The starting design was an 85-residue minibinder that laid a face of β-strands across a helix and neighbouring strands of its target, HrpV from the Pseudomonas syringae group.

Target sequence: MIEVKEKAAFYYNVAAQSPAVWPVANGVSFVSRREHHDWGIALHIEGRALRPEQLREALQMRFSEAERFRNYFLFLDVQRDFVVWHAVSDAPDAVTNLDDIRRHELMLAGLEHLA

Starting binder: MKYRVNLDKGYVFLPLNDDIQLFGNLGEYGDEKNAIYWIMYRDENGEPVVKEIDKEEFIEELKKVAEESKDEELREAARKVLERL

Backbone model:
């Protein structure tokens, strides 16, 4: 999996359905990957970087605004790494869609300052 | 698909309906040490409640879904999680 350093390079790999990681802060990265049968954007927060309240707040926001976040999924692995994930579309406006996905994932994670 | 289950990695995200959601990680097969179970629901006033629950409570909610949900895919997802547990 290649590491990219910029948003444009990351989106290129997402659109190509190519694995890539884009570190955006200590213990926080975007990952272009498949989940089940869908390709998508994962916001990955290592457990060591996860604030104690961050998981609860994400769950509550997703639940309270279910329509807004309908296609966003939250995962927690056994290392307590936290993932916010959304499948991507082949729609004609894919670049705009990818940026919206990125911003919504950051909002769910309480990381809007990384936008 | 409105829910995600990965039994190999153990993660479960089941938005059951507008009023109840289950979230968690089942731990590794045969090792529940790192398992975590959450429920989100709306109280009598419609206010969201998010809390950690134990395995028995999680199983009880899954059984209700497996038997009572009108959504066949959700029933099957709940059954698969129950078989894992």
């Amino acid at each position: 999996m290649i590491e990219v350093k910029e948003k444009a390079a990351f989106y290129y790999n997402v659109a190509a359905q190519s694995p890539a990681v884009w570190p955006v802060a200590n213990g926080v990265s975007f990952v272009s990957r498949r989940e089940h049968h869908d390709w998508g954007i994962a916001l990955h927060i290592e457990g060591r970087a996860l604030r104690p309240e961050q998981l609860r707040e994400a769950l509550q926001m997703r639940f309270s605004e279910a329509e807004r976040f309908r296609n966003y999924f939250l995962f927690l692995d056994v290392q307590r790494d936290f993932v916010v994930w959304h499948a991507v579309s082949d729609a004609p406006d894919a670049v705009t869609n990818l940026d919206d996905i990125r911003r919504h994932e950051l909002m769910l994670a309480g990381l809007e300052h990384l936008a | 698909m409105k829910y995600r289950v990965n039994l190999d990695k153990g993660y479960v995200f089941l938005p059951l309906n507008d009023d109840i959601q289950l979230f968690g990680n089942l731990g590794e097969y045969g090792d529940e040490k790192n398992a975590i179970y959450w429920i989100m629901y709306r109280d009598e006033n419609g206010e969201p409640v998010v809390k950690e629950i134990d395995k028995e409570e999680f199983i009880e909610e899954l059984k209700k879904v497996a038997e009572e949900s009108k959504d066949e895919e959700l029933r099957e997802a709940a059954r698969k999680v129950l078989e894992r547990l």

At the centre, binder Phe13, Phe23 and Trp38 covered a largely hydrophobic patch that included target Leu55, Leu59, Phe73 and Leu74. On one flank, several binder side chains surrounded target Phe63; on another, binder Arg4 formed a salt bridge with target Asp38. All structures and binding effects were predicted, not measured, and may be mistaken.

## Design 1: Tyr41Thr

Tyr41Thr, in the binder's fourth strand, was predicted to be tolerated, ranking about level with the starting design, which remained the reference. The tyrosine had only grazed target Phe63, and threonine made no consistent contact. Binder Asn25 also stopped packing against target Leu76, at no evident cost.

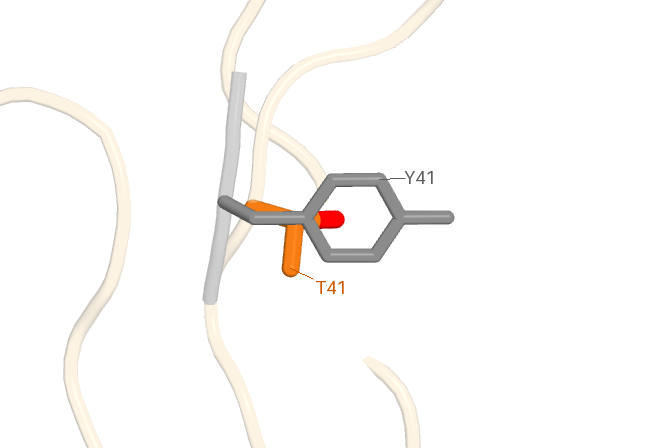
Tyr41Thr, with the old binder laid onto the new pose, shows the old side chain in gray and the new in orange; target residues, blue in other close-ups, are too distant to appear. Each close-up shows one of several predicted models, with close polar atoms joined by dashes; the text goes by what most predictions agree on, which may be fewer bonds.

## Design 2: Phe13Val

Phe13Val, in the second strand, ranked far lower than the reference. The ring had rested against target Arg62, Phe73 and Leu74, whereas the valine variant could not be placed reliably. A short, branched side chain probably could not span that surface.

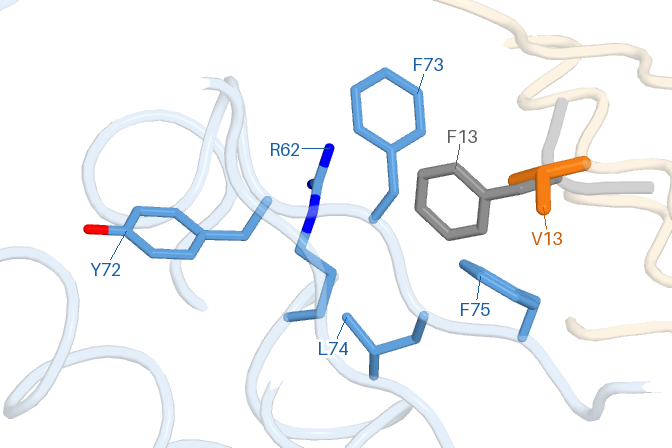
Phe13Val is shown with target Arg62, Tyr72, Phe73, Leu74 and Phe75.

## Design 3: Asn25Met

The third-strand mutation Asn25Met was predicted to be damaging. Asparagine had touched target Leu76 and Asp77 and hydrogen-bonded to the Leu76 backbone. Methionine kept only the Leu76 packing, while binder Ile36 lost its own contact with that leucine. New interactions of binder Lys2 with target Phe73 and binder Gln21 with target Arg62 apparently did not compensate.

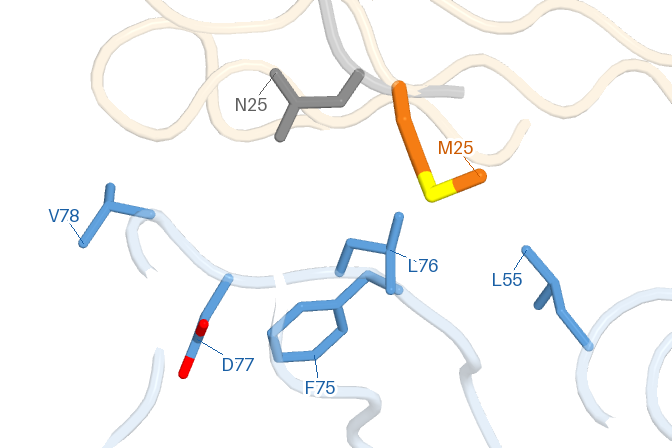
Asn25Met is shown with target Leu55, Phe75, Leu76, Asp77 and Val78.

## Design 4: Asp19Ala

With Asp19Ala, in a binder loop, the design ranked far lower. The aspartate had scarcely reached target Phe63, yet no dependable binding arrangement emerged without it. Its interface contacts did not explain so large an effect.

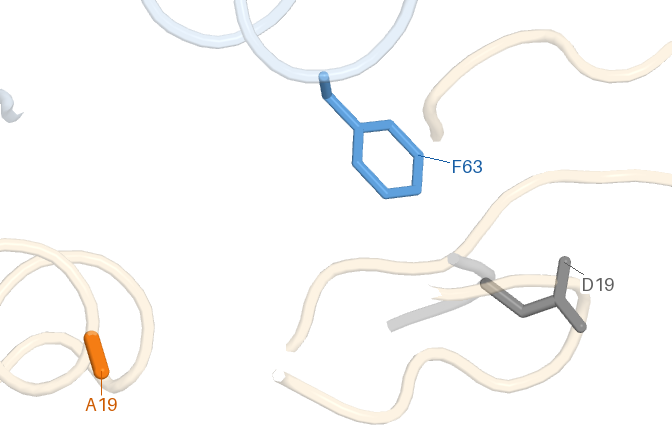
Asp19Ala, laid onto the earlier design's pose, is shown with target Phe63.

## Design 5: Phe23Val

Phe23Val, in the third strand, ranked lower. Phenylalanine had bridged Leu55 and Leu59 on the target helix and Leu74, Phe75 and Leu76 on the adjacent strand; valine reached only Leu59. Binder Trp38 also lost target Arg56. Although binder Lys2 and Tyr11 gained contacts, the loss of central hydrophobic packing probably mattered more.

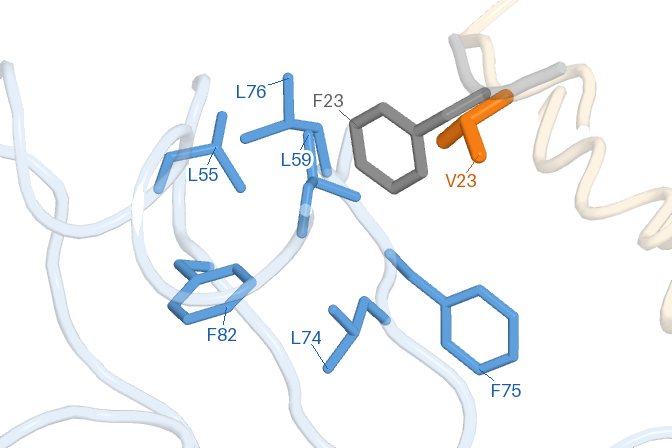
Phe23Val is shown among target Leu55, Leu59, Leu74, Phe75, Leu76 and Phe82.

## Design 6: Phe13Trp

Enlarging the second-strand ring through Phe13Trp was predicted to be damaging. Tryptophan retained the contacts with target Arg62, Phe73 and Leu74, and binder Ile36 gained target Arg80. The contacts alone gave no explanation, though the bulkier indole may have fitted less comfortably.

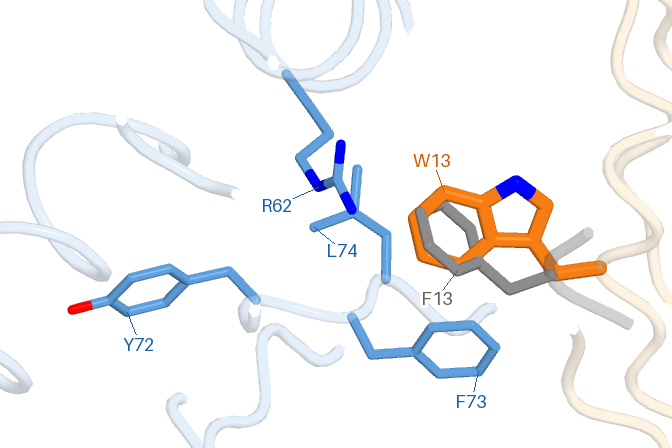
Phe13Trp is shown with target Arg62, Tyr72, Phe73 and Leu74.

## Design 7: Trp38Asp

Trp38Asp, in the fourth strand, was predicted to be severely damaging. Tryptophan had lain along target Leu55, Arg56 and Leu59, and its replacement left no credible model of the complex. A small carboxylate, costly to strip of water, was presumably a poor cover for the leucines despite the nearby arginine.

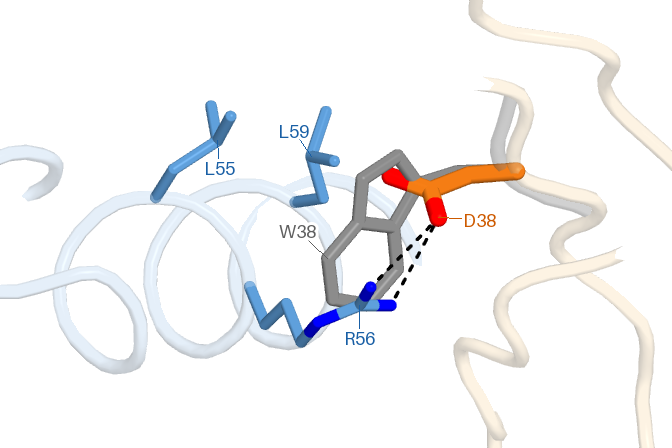
Trp38Asp is shown with target Leu55, Arg56 and Leu59.

## Design 8: Tyr3Lys

Tyr3Lys, in the binder's N-terminal loop, ranked far lower. Tyrosine had made only glancing contact with target Phe73, but with lysine the binder's placement became uncertain. So slight a contact could not account for the result.

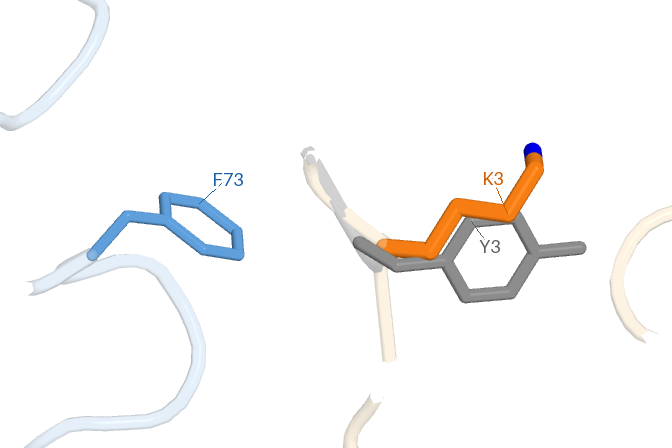
Tyr3Lys is shown beside target Phe73.

## Design 9: Phe13Arg

Introducing a charge into the second strand with Phe13Arg was predicted to be highly damaging. Where phenylalanine had met target Arg62, Phe73 and Leu74, arginine yielded no reliable arrangement. Loss of the ring was a likely cause, perhaps compounded by repulsion from target Arg62.

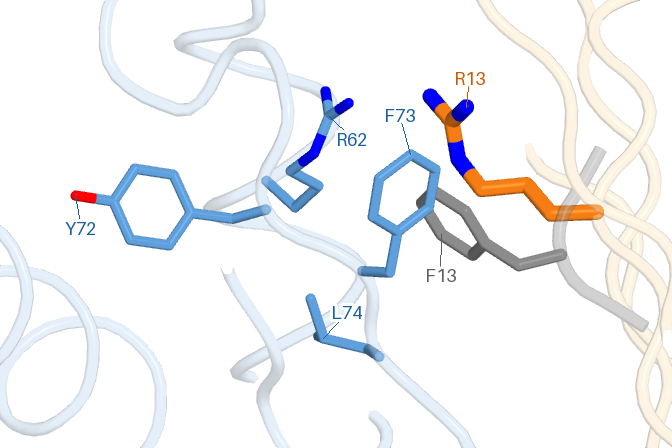
Phe13Arg is shown with target Arg62, Tyr72, Phe73 and Leu74.

## Design 10: Asp19Trp

The loop mutation Asp19Trp ranked lower. Tryptophan, like aspartate, merely brushed target Phe63, and binder Val50 lost contact with target Leu59. Since both a small and a large replacement fared poorly, the aspartate may have supported the loop's own conformation.

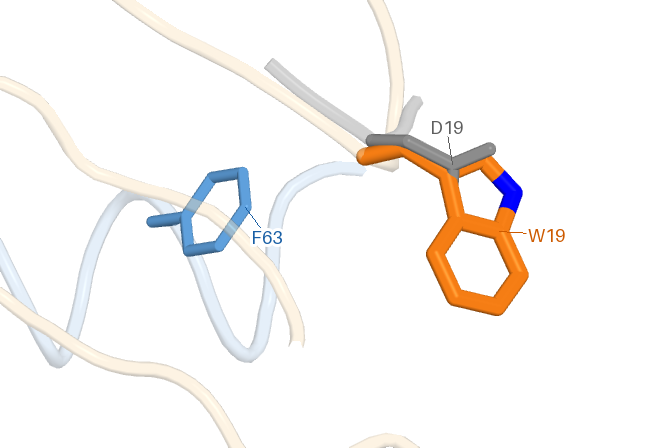
Asp19Trp is shown beside target Phe63.

## Design 11: Phe13Leu

Phe13Leu was predicted to be damaging. Leucine still reached target Arg62 from the second strand but lost Phe73 and Leu74. Nearby, binder Phe23 lost target Leu74 and Leu76, and binder Ile36 also lost Leu76. Hydrophobicity alone seemed unable to replace the flat phenyl ring.

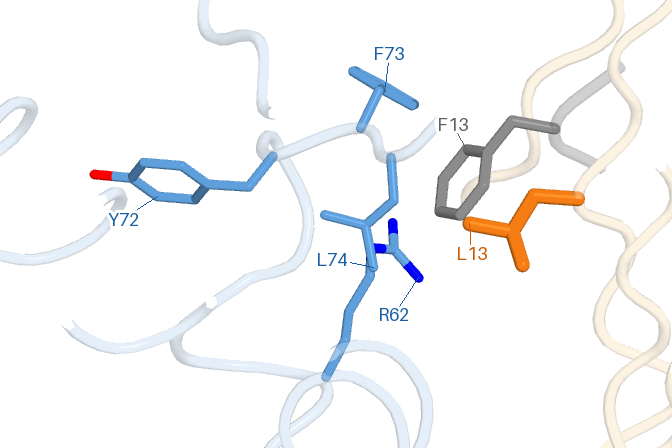
Phe13Leu is shown with target Arg62, Tyr72, Phe73 and Leu74.

## Design 12: Arg4Met

Arg4Met, in the first strand, was predicted to be advantageous and became the reference. Methionine gave up the salt bridge to target Asp38, kept the packing against His36, Phe73 and Phe75, and added Glu35 and Trp85. A flexible, nonpolar side chain probably suited these aromatic surroundings better, since a salt bridge often barely repays the cost of desolvating its charges.

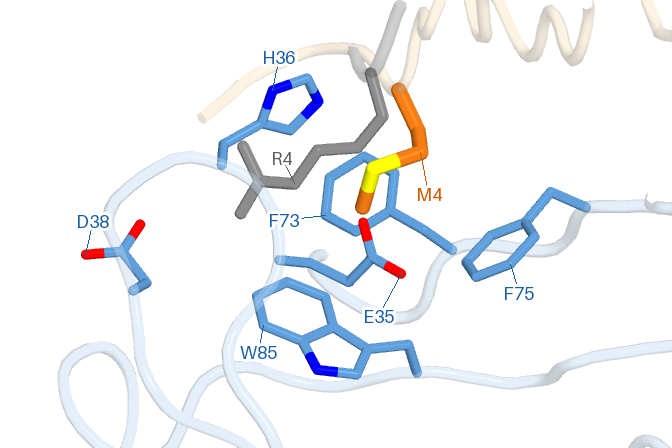
Arg4Met is shown among target Glu35, His36, Asp38, Phe73, Phe75 and Trp85.

## Design 13: Arg42Ile

Added to the new reference, the fourth-strand mutation Arg42Ile ranked lower and was not retained. Both side chains packed against target Phe63, so the contacts left the decline unexplained.

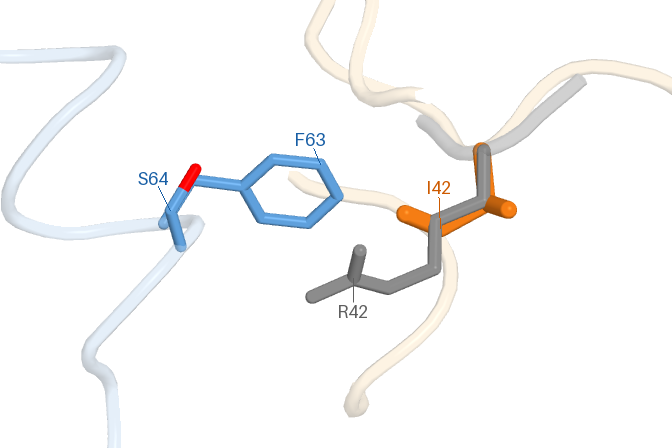
Arg42Ile is shown with target Phe63 and Ser64.

## Design 14: Met40Ala

Met40Ala, also in the fourth strand, ranked higher and joined Arg4Met in the reference. Methionine had touched target Leu59 and Phe63; alanine touched only Phe63. However, binder Gln21 gained a hydrogen bond to the target Leu59 backbone and binder Phe23 reached target Phe82, although binder Met4 lost target His36. Removing bulk may have let the neighbouring side chains settle more favourably.

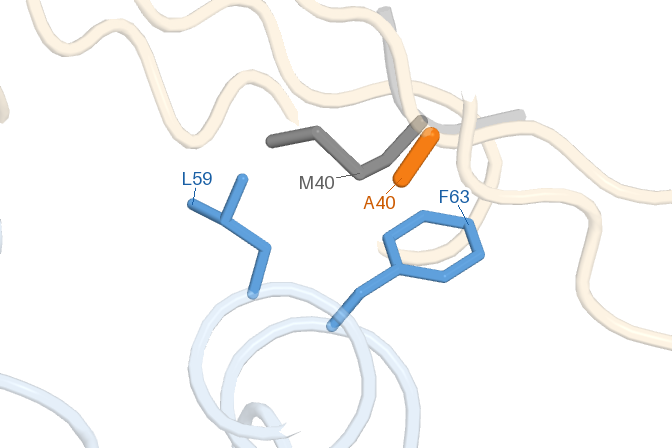
Met40Ala is shown with target Leu59 and Phe63.

## Design 15: Asn25Ser

In the third strand, Asn25Ser was predicted to be tolerated, with no clear gain, and the reference stood. Serine packed against target Leu76 instead of hydrogen-bonding to its backbone, suggesting that this bond was dispensable. The backbone hydrogen bond from binder Val5 to target His36 also disappeared, as did the contact of binder Phe23 with target Phe82.

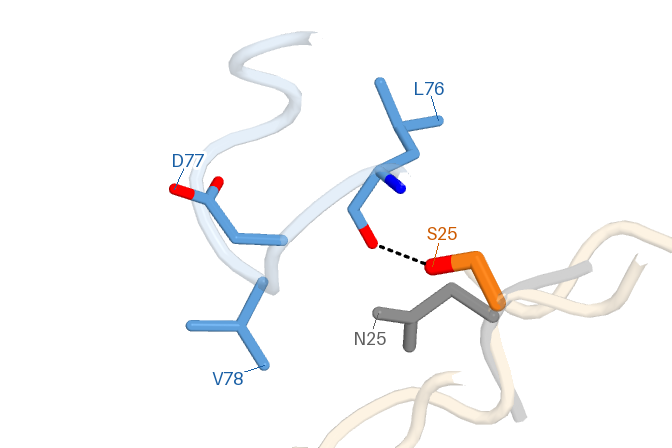
Asn25Ser is shown with target Leu76, Asp77 and Val78.

## Design 16: Asn25Val

At the same position, Asn25Val ranked lower. Valine exchanged the hydrogen bond for packing against target Leu76 and Arg80, and binder Phe23 again lost target Phe82. Serine had absorbed similar losses, so the results with valine and methionine more plausibly reflected a preference for a small polar residue here.

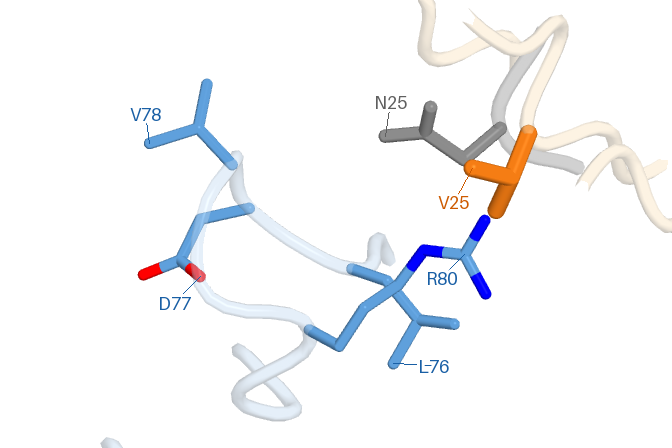
Asn25Val is shown with target Leu76, Asp77, Val78 and Arg80.

## Design 17: Ile20Leu

Ile20Leu, in the third strand, ranked about level with the reference and was not carried forward. Either isomer only skimmed target Phe63, consistent with a conservative exchange at the margin of the interface.

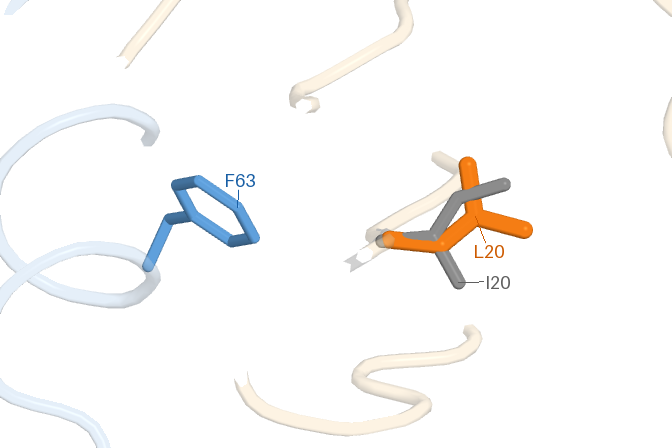
Ile20Leu is shown beside target Phe63.

## What the predictions favoured

The best design was Arg4Met/Met40Ala, which ranked far higher than the start and had a confidently predicted interface.

Final binder: MKYMVNLDKGYVFLPLNDDIQLFGNLGEYGDEKNAIYWIAYRDENGEPVVKEIDKEEFIEELKKVAEESKDEELREAARKVLERL

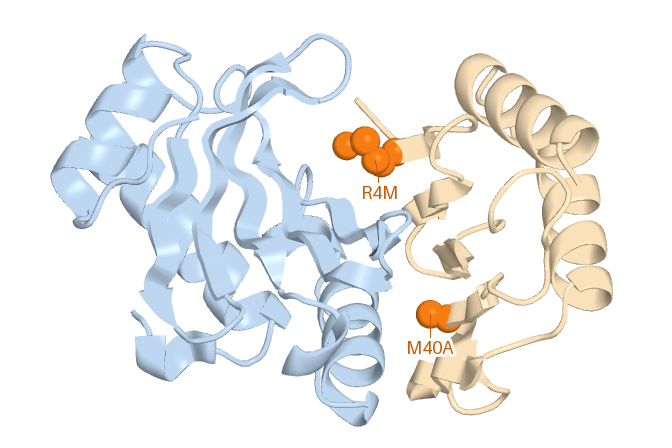
The final complex is shown with the target pale blue, the binder pale orange and the Arg4Met/Met40Ala side chains as orange spheres.

Against HrpV, the predictions favoured an aromatic centre on the binder: Phe13 against target Arg62, Phe73 and Leu74, Phe23 between the target's helix and strands, and Trp38 over target Leu55 and Leu59. Around it, they preferred methionine at binder position 4 beside the target's aromatic cluster, a small alanine at 40, and a small polar residue, asparagine or serine, at 25.

The changes to avoid were shrinking or charging the central aromatics, enlarging binder Phe13, and placing hydrophobic replacements at binder positions 25 or 42. Binder Tyr3 and Asp19 were also best left alone: they hardly touched the target, yet every replacement tried was predicted to be damaging.